Client: The target is a DUF1772 domain-containing protein from Hypocreales: MQLSGPSLVAVATGVVGSAWLSGAIMSFSIGGAPAAAAVQHSSAKIWAELYQRGAASMPKFAIGTALAYFVAAYDAYGDGRAWGRYLGAAGLTLSIVPFTLTVMKYTNGLLHEEAKKDASEKDDTSVARVNKLLDHWVTLNFIRGSLPLAGTVLGAFTFLREAL

The starting binder is: DDELGERSLDLGERALDRVLEAAGDPDGDIERFMEAVKKLAEVTAALALSARIHPDDPERAERIYDRAEELV

The two are predicted to dock like this:
């Protein structure tokens, strides 16, 4: 079955985009947050910098990736192909946002509160509490990163079933 | 010629418009933008689920669609 050039570009962009997004998010669990934890007394402030940079970029990348999947869904609908699966890939990619705002809300909130504390307010109890929060955050963030990866798998398999 | 498909793509576009409005709002902030994106994600997931269920249970698929429409 022949797919149009724009449809091929849309699917490729979506699949590459969601895969890249998964890796970018997971890198904060593999390297970013553990590095922040290694710098005692500054761990929460370093995490807040990571958070700010991620919040400035990752949702925008997710929207761009989802747009590609929407185009793929439009093309699939017009051809009588499996448009719903491309919407599924878009939804999985976008789901990093509701996951952040609900599942990670409490942990993110506590880390932001720790990041506001002055150096004079930090002691051994504060360091231990931040490290525990970061360990939990690493796990939640790894789960969050798996969502666009699932989108990649769904989008790629949908495309392969249509192309082959 | 799938009426659910046309309705679903239209609703998705409407939810995307809400995100673009939030992004372009000079009085908006990151929290309003993120809430709009959250709703887009929820609508998109619901529409995908509705499409998957529809062949086996059209009444349930329609209820899921209706709930997605309420988010927009």
């Amino acid at each position: 079955m022949q797919l149009s050039g724009p449809s091929l570009v849309a699917v490729a962009t979506g699949v590459v985009g969601s895969a890249w997004l998964s890796g970018a998010i997971m890198s904060f669990s593999i390297g970013g947050a553990p590095a922040a934890a290694a710098v005692q007394h500054s761990s929460a402030k370093i995490w807040a910098e990571l958070y700010q940079r991620g919040a400035a970029s990752m949702p925008k990348f997710a929207i761009g990736t989802a747009l590609a999947y929407f185009v793929a869904a439009y093309d699939a609908y017009g051809d009588g192909r499996a448009w719903g699966r491309y919407l599924g890939a878009a939804g999985l990619t976008l789901s990093i946002v509701p996951f952040t705002l609900t599942v990670m809300k409490y942990t993110n909130g506590l880390l932001h509160e720790e990041a506001k504390k002055d150096a004079s307010e930090k002691d051994d109890t504060s360091v231990a509490r931040v490290n525990k929060l970061l360990d939990h955050w690493v796990t939640l963030n790894f789960i969050r990163g798996s969502l666009p990866l699932a989108g990649t798998v769904l989008g790629a398999f949908t495309f392969l079933r249509e192309a082959l | 010629d799938d009426e659910l498909g046309e309705r679903s793509l239209d609703l998705g576009e409407r939810a995307l418009d809400r995100v673009l409005e939030a992004a372009g709002d000079p009085d908006g902030d990151i929290e309003r933008f993120m809430e709009a994106v959250k709703k887009l994600a929820e609508v998109t997931a619901a529409l995908a689920l509705s499409a998957r269920i529809h062949p086996d249970d059209p009444e349930r698929a329609e209820r899921i669609y209706d709930r997605a429409e309420e988010l927009v």

Consultant: No binder here has been made or tested, so every structure and binding effect is a prediction.

Client: The binder's Glu13 hydrogen-bonds to the target's Tyr74. Is p.Glu13Asp a help, a hindrance, or neither?

Consultant: A major predicted hindrance. No reliable pose emerges. Aspartate keeps the charge but is one carbon shorter, so it may fall short of the tyrosine hydroxyl.

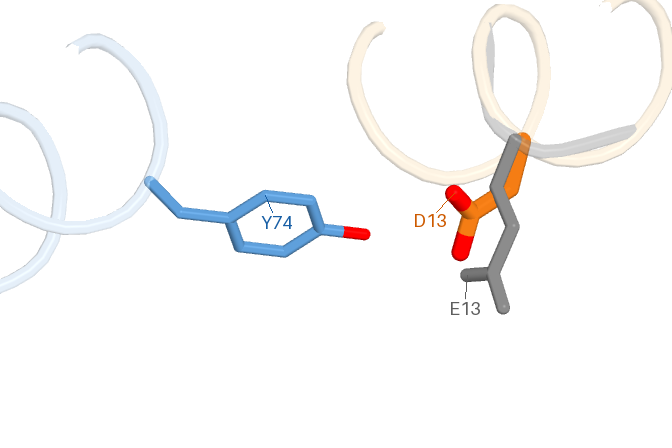
p.Glu13Asp overlaid on the earlier pose near Tyr74, with the old side chain gray, the new orange and target residues blue. Throughout, dashed lines are the polar contacts of just the one model drawn; a bond that most other predictions lack is treated as absent in the text.

Client: Leu9, in the binder's first helix, rests against the target's Ala73, Tyr74 and Tyr77. Is p.Leu9Phe deleterious to binding?

Consultant: No, it is predicted to be highly advantageous, and this becomes the working design. Phe9 keeps those contacts and adds Trp83, probably because a broad ring suits this aromatic patch. Elsewhere, the binder's Glu6 gains a backbone hydrogen bond to Tyr77, while its Thr44 loses the target's Leu87.

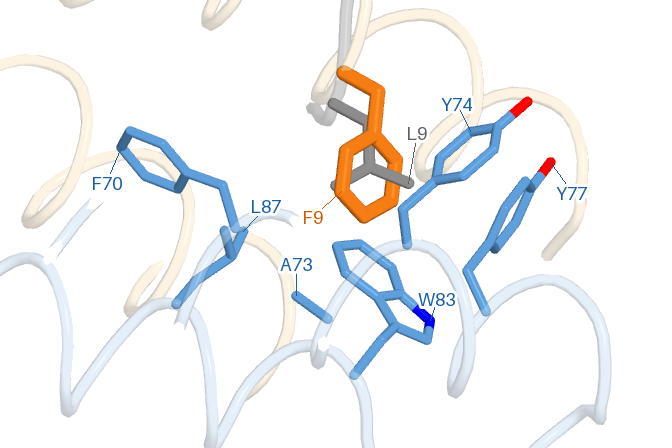
p.Leu9Phe among Ala73, Tyr74, Tyr77 and Trp83.

Client: The binder's Gly5 only grazes Tyr77 and Trp83. Should I expect p.Gly5Phe to leave binding intact, or change it?

Consultant: Expect a change, much for the worse. The binder finds no dependable placement, perhaps because there is no room for a ring here.

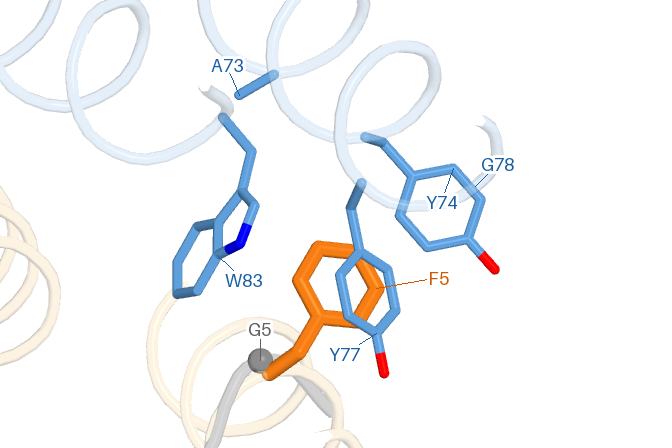
p.Gly5Phe overlaid on the earlier pose near Tyr77 and Trp83.

Client: Lys38, in the binder's second helix, lies against the target's Pro98 and Leu101. I wonder whether p.Lys38Tyr makes a weaker binder.

Consultant: Yes, weaker in the predictions. Tyrosine keeps both contacts and adds the target's Thr102, but a rigid ring may fit less comfortably than lysine's flexible chain.

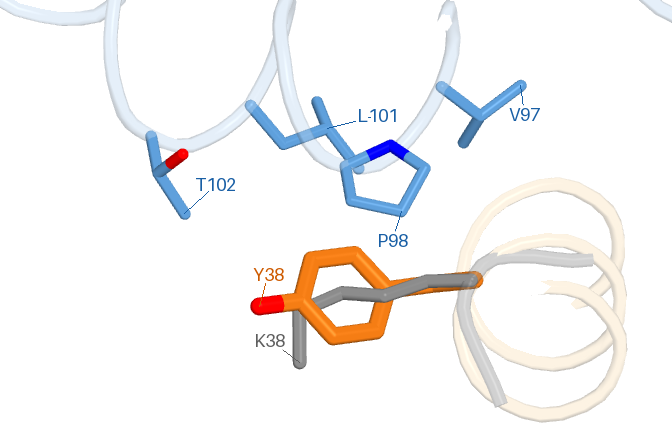
p.Lys38Tyr beside Pro98, Leu101 and Thr102.

Client: Our Phe9 touches Ala73, Tyr74, Tyr77 and Trp83. Could p.Phe9Ile cost the binder some grip?

Consultant: Yes, the predicted grip loosens sharply, with no convincing pose. Isoleucine is hydrophobic too, but probably cannot span the patch as the ring does.

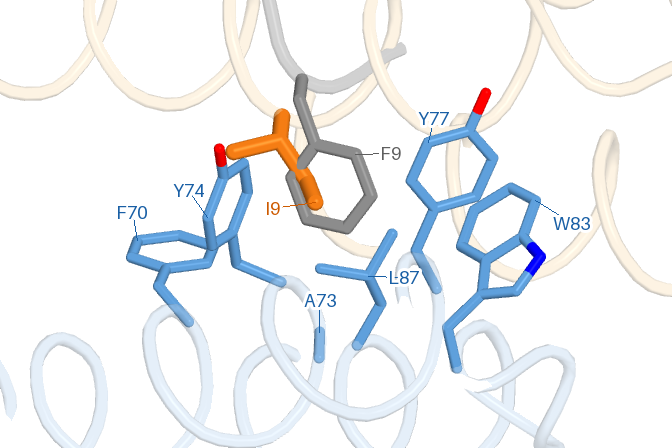
p.Phe9Ile with Ala73, Tyr74, Tyr77 and Trp83.

Client: The binder's Ser8 sits against Trp83. Would p.Ser8Phe hurt its grip?

Consultant: Yes, predicted binding weakens greatly. Phenylalanine still touches Trp83 and gains no other partner. The contacts do not explain the loss, though crowding is possible.

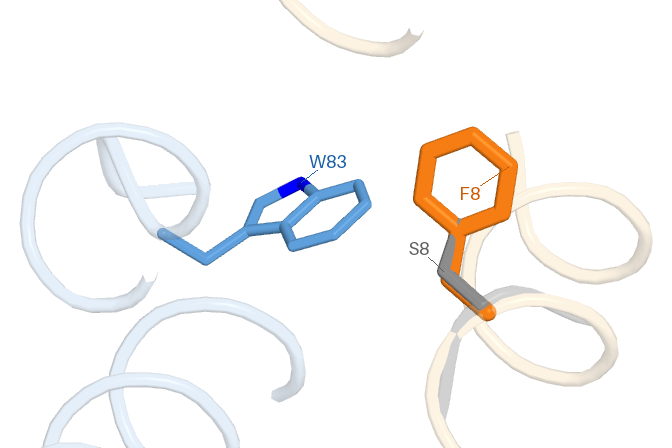
p.Ser8Phe beside Trp83.

Client: The binder's Leu47, in the second helix, just brushes the target's Leu87. What is your verdict on p.Leu47Asn?

Consultant: A predicted hindrance. Asparagine brushes Leu87 too, and the binder's Leu4 now meets Trp83, but Glu6 loses its backbone bond to Tyr77. Leucine may help support the binder's own fold, which a polar residue less suited to helices could unsettle.

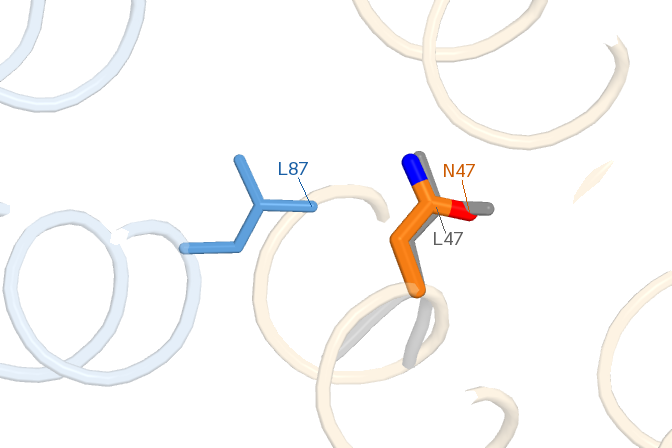
p.Leu47Asn near Leu87.

Client: Back to Phe9, with its contacts to Ala73 and the three aromatics. Is p.Phe9Val deleterious?

Consultant: Yes, severely so in the predictions, and the placement becomes uncertain. Valine is smaller still than isoleucine, reinforcing the inference that this position needs reach and surface area.

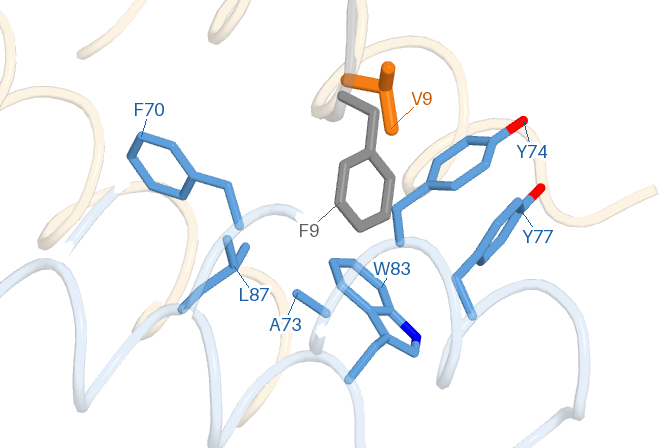
p.Phe9Val with Ala73, Tyr74, Tyr77 and Trp83.

Client: With Lys38 still against Pro98 and Leu101, would p.Lys38Ile preserve binding, or change it?

Consultant: It changes predicted binding, greatly for the worse, leaving no trustworthy pose. Taken with tyrosine, this suggests that the site prefers a long, flexible, unbranched side chain.

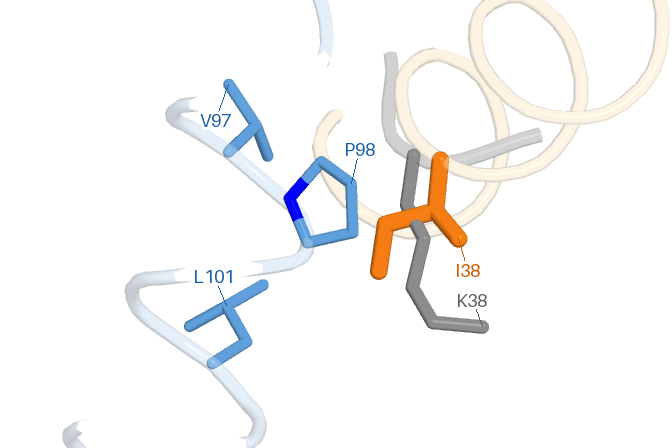
p.Lys38Ile near Val97, Pro98 and Leu101.

Client: The binder's Ala48 nestles against Leu87. Might you tell me whether p.Ala48Asn makes it a weaker binder?

Consultant: Yes, much weaker as modelled. Yet asparagine keeps Leu87, touches the target's Gly88 and hydrogen-bonds to its Gly84 backbone, while the binder's Met34 gains Leu101. Fitting a larger, polar group into this close space may cost more than those contacts repay.

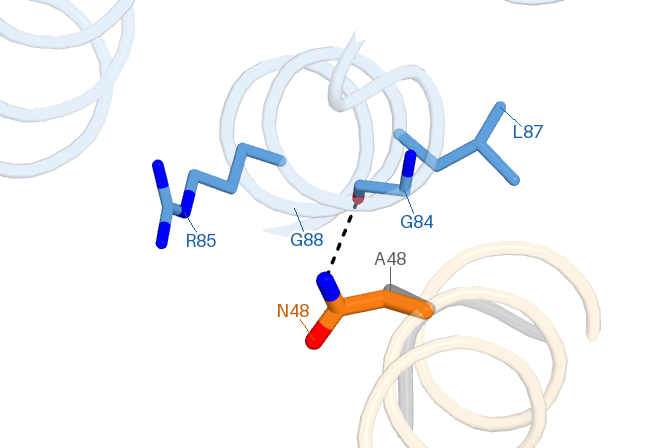
p.Ala48Asn beside Gly84, Leu87 and Gly88.

Client: Leu47 has only that faint contact with Leu87. Could p.Leu47Ile loosen the grip?

Consultant: Yes, the computed grip loosens greatly, although isoleucine makes fuller contact with Leu87. Like asparagine, it favors helices less than leucine does, so the problem may lie within the binder.

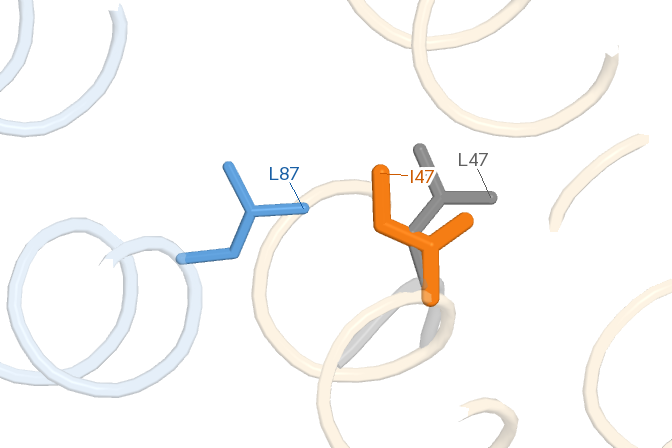
p.Leu47Ile beside Leu87.

Client: Met34, in the binder's second helix, contacts the target's Pro59 and Val97. Would p.Met34Ala hurt binding?

Consultant: Yes, predicted binding drops steeply, and no clear pose remains. Alanine's lone methyl group probably cannot bridge those two nonpolar residues.

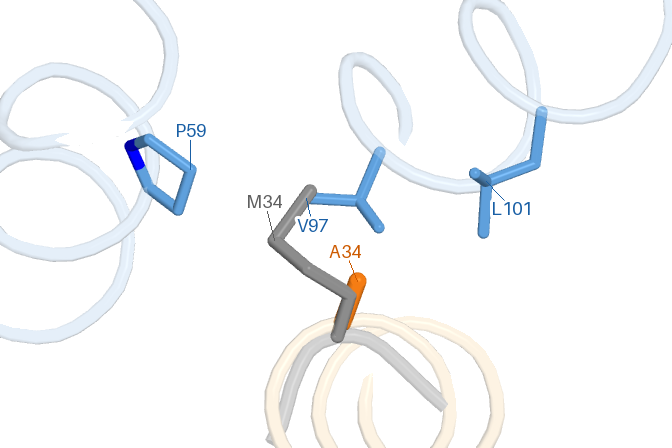
p.Met34Ala near Pro59 and Val97.

Client: Returning to Leu47, at the edge of Leu87, is p.Leu47Lys a help, a hindrance, or neither?

Consultant: A large predicted hindrance, with no reliable placement. Lysine suits helices, so helix preference alone cannot explain all three replacements. Leucine's particular nonpolar shape seems to matter.

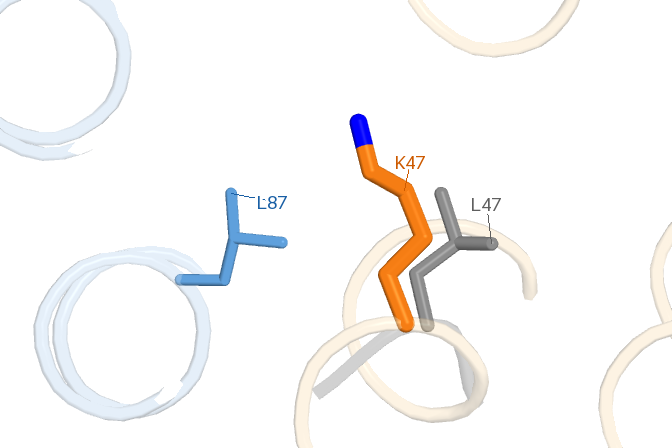
p.Leu47Lys overlaid on the earlier pose near Leu87.

Client: Glu3, in the binder's opening loop, has no lasting target contact. Is p.Glu3Asp deleterious?

Consultant: No, it is predicted to be advantageous, and it joins Phe9 in the working design. Aspartate makes no lasting contact either, so contacts do not explain the gain. It might help stabilize the start of the first helix.

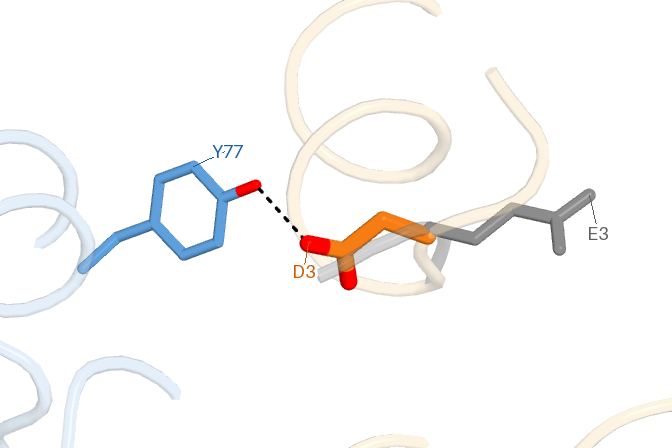
p.Glu3Asp near Tyr77.

Client: With Asp3 in place, Leu47 still skims Leu87. Should I expect p.Leu47Lys to leave binding intact now, or change it?

Consultant: Expect a large change for the worse, again without a credible pose. A charge seems unwelcome here in either background.

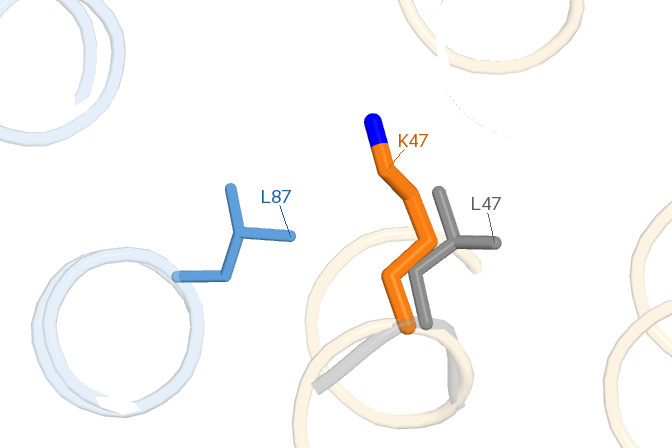
p.Leu47Lys overlaid on the Asp3 design's pose near Leu87.

Client: Val37, in the binder's second helix, touches the target's Ile63 and Val97. I wonder whether p.Val37Met weakens binding.

Consultant: Yes, predicted binding is far weaker. The binder shifts, Met37 holds no consistent contact, Phe33 loses Ile63 and Lys38 loses Pro98. Methionine is probably too long for the space valine fills.

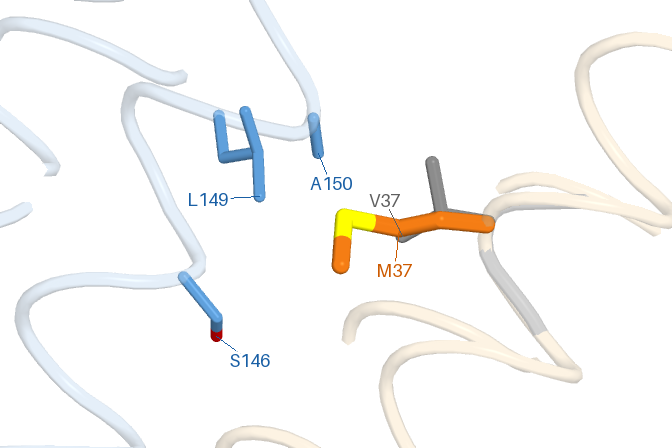
p.Val37Met with the earlier binder overlaid on the variant's pose, near the target's Ser146, Leu149 and Ala150.

Client: Glu6, in the first helix, has that backbone hydrogen bond to Tyr77. Could p.Glu6Arg cost the binder some grip?

Consultant: No, the predicted grip tightens, and the working design takes this mutation. The backbone bond persists, so contacts leave the gain unexplained. A positive charge may ease repulsion within the binder's acidic opening stretch.

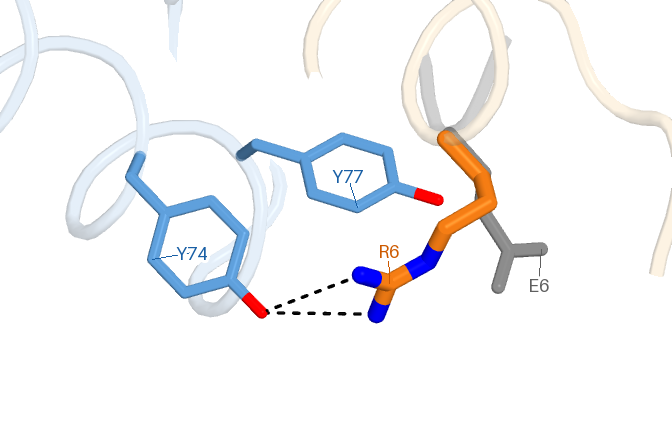
p.Glu6Arg near Tyr74 and Tyr77.

Client: The binder's Phe33 leans on Ile63. Would p.Phe33Tyr hurt its grip?

Consultant: No, predicted binding holds about steady, and the working design keeps phenylalanine. Tyrosine touches Ile63 too, suggesting that the ring does the work and the hydroxyl adds little.

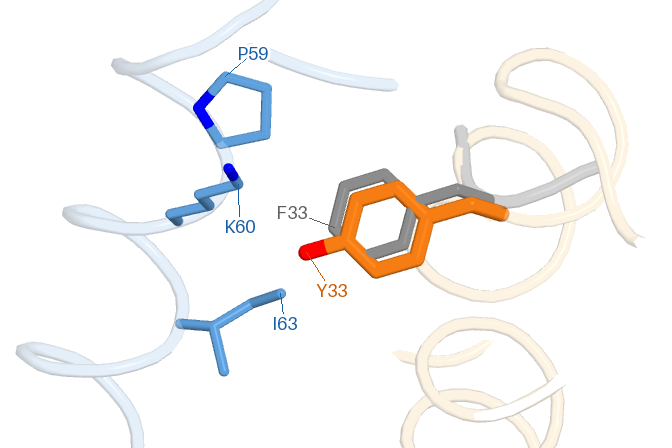
p.Phe33Tyr near Pro59, Lys60 and Ile63.

Client: Which design comes out best overall?

Consultant: The one carrying p.Glu3Asp/p.Glu6Arg/p.Leu9Phe, predicted to bind far better than the start: DDDLGRRSFDLGERALDRVLEAAGDPDGDIERFMEAVKKLAEVTAALALSARIHPDDPERAERIYDRAEELV

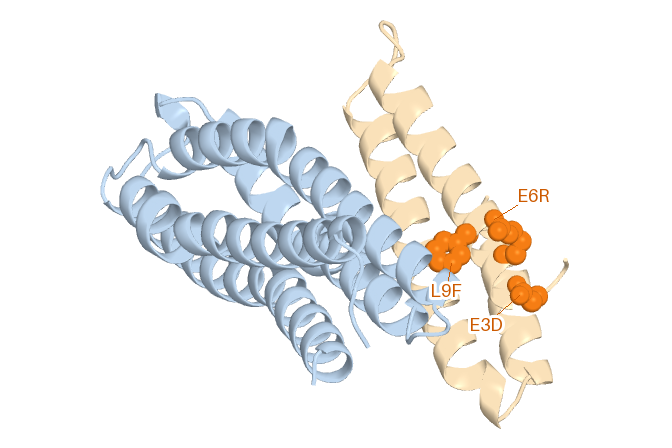
The final complex, with the target pale blue, the binder pale orange and the mutated side chains as orange spheres.

Client: What does this target want from a binder?

Consultant: The predictions favor a close fit to its largely nonpolar helical surface. In the binder's first helix, that means phenylalanine at 9 against Ala73, Tyr74, Tyr77 and Trp83, small residues at 5 and 8, arginine at 6, and glutamate over aspartate at 13. Just before that helix they favor Asp3, which hydrogen-bonds to Tyr77 in the final complex.

In the second helix, they favor an aromatic ring at 33, methionine's reach at 34, compact valine at 37 and flexible lysine at 38, together covering the target's Pro59, Ile63, Val97, Pro98 and Leu101. Leucine is preferred at 47 and alanine at 48. The binder's Leu16, Leu40, Ala41, Thr44 and Ala51 also line the interface, though no step varies them.

Avoid shrinking 9 or 34, enlarging 5, 8, 37 or 48, or replacing Leu47 because it hardly meets the target. Extra contacts are no guarantee either: Tyr38, Ile47 and Asn48 all add contact, and all weaken predicted binding.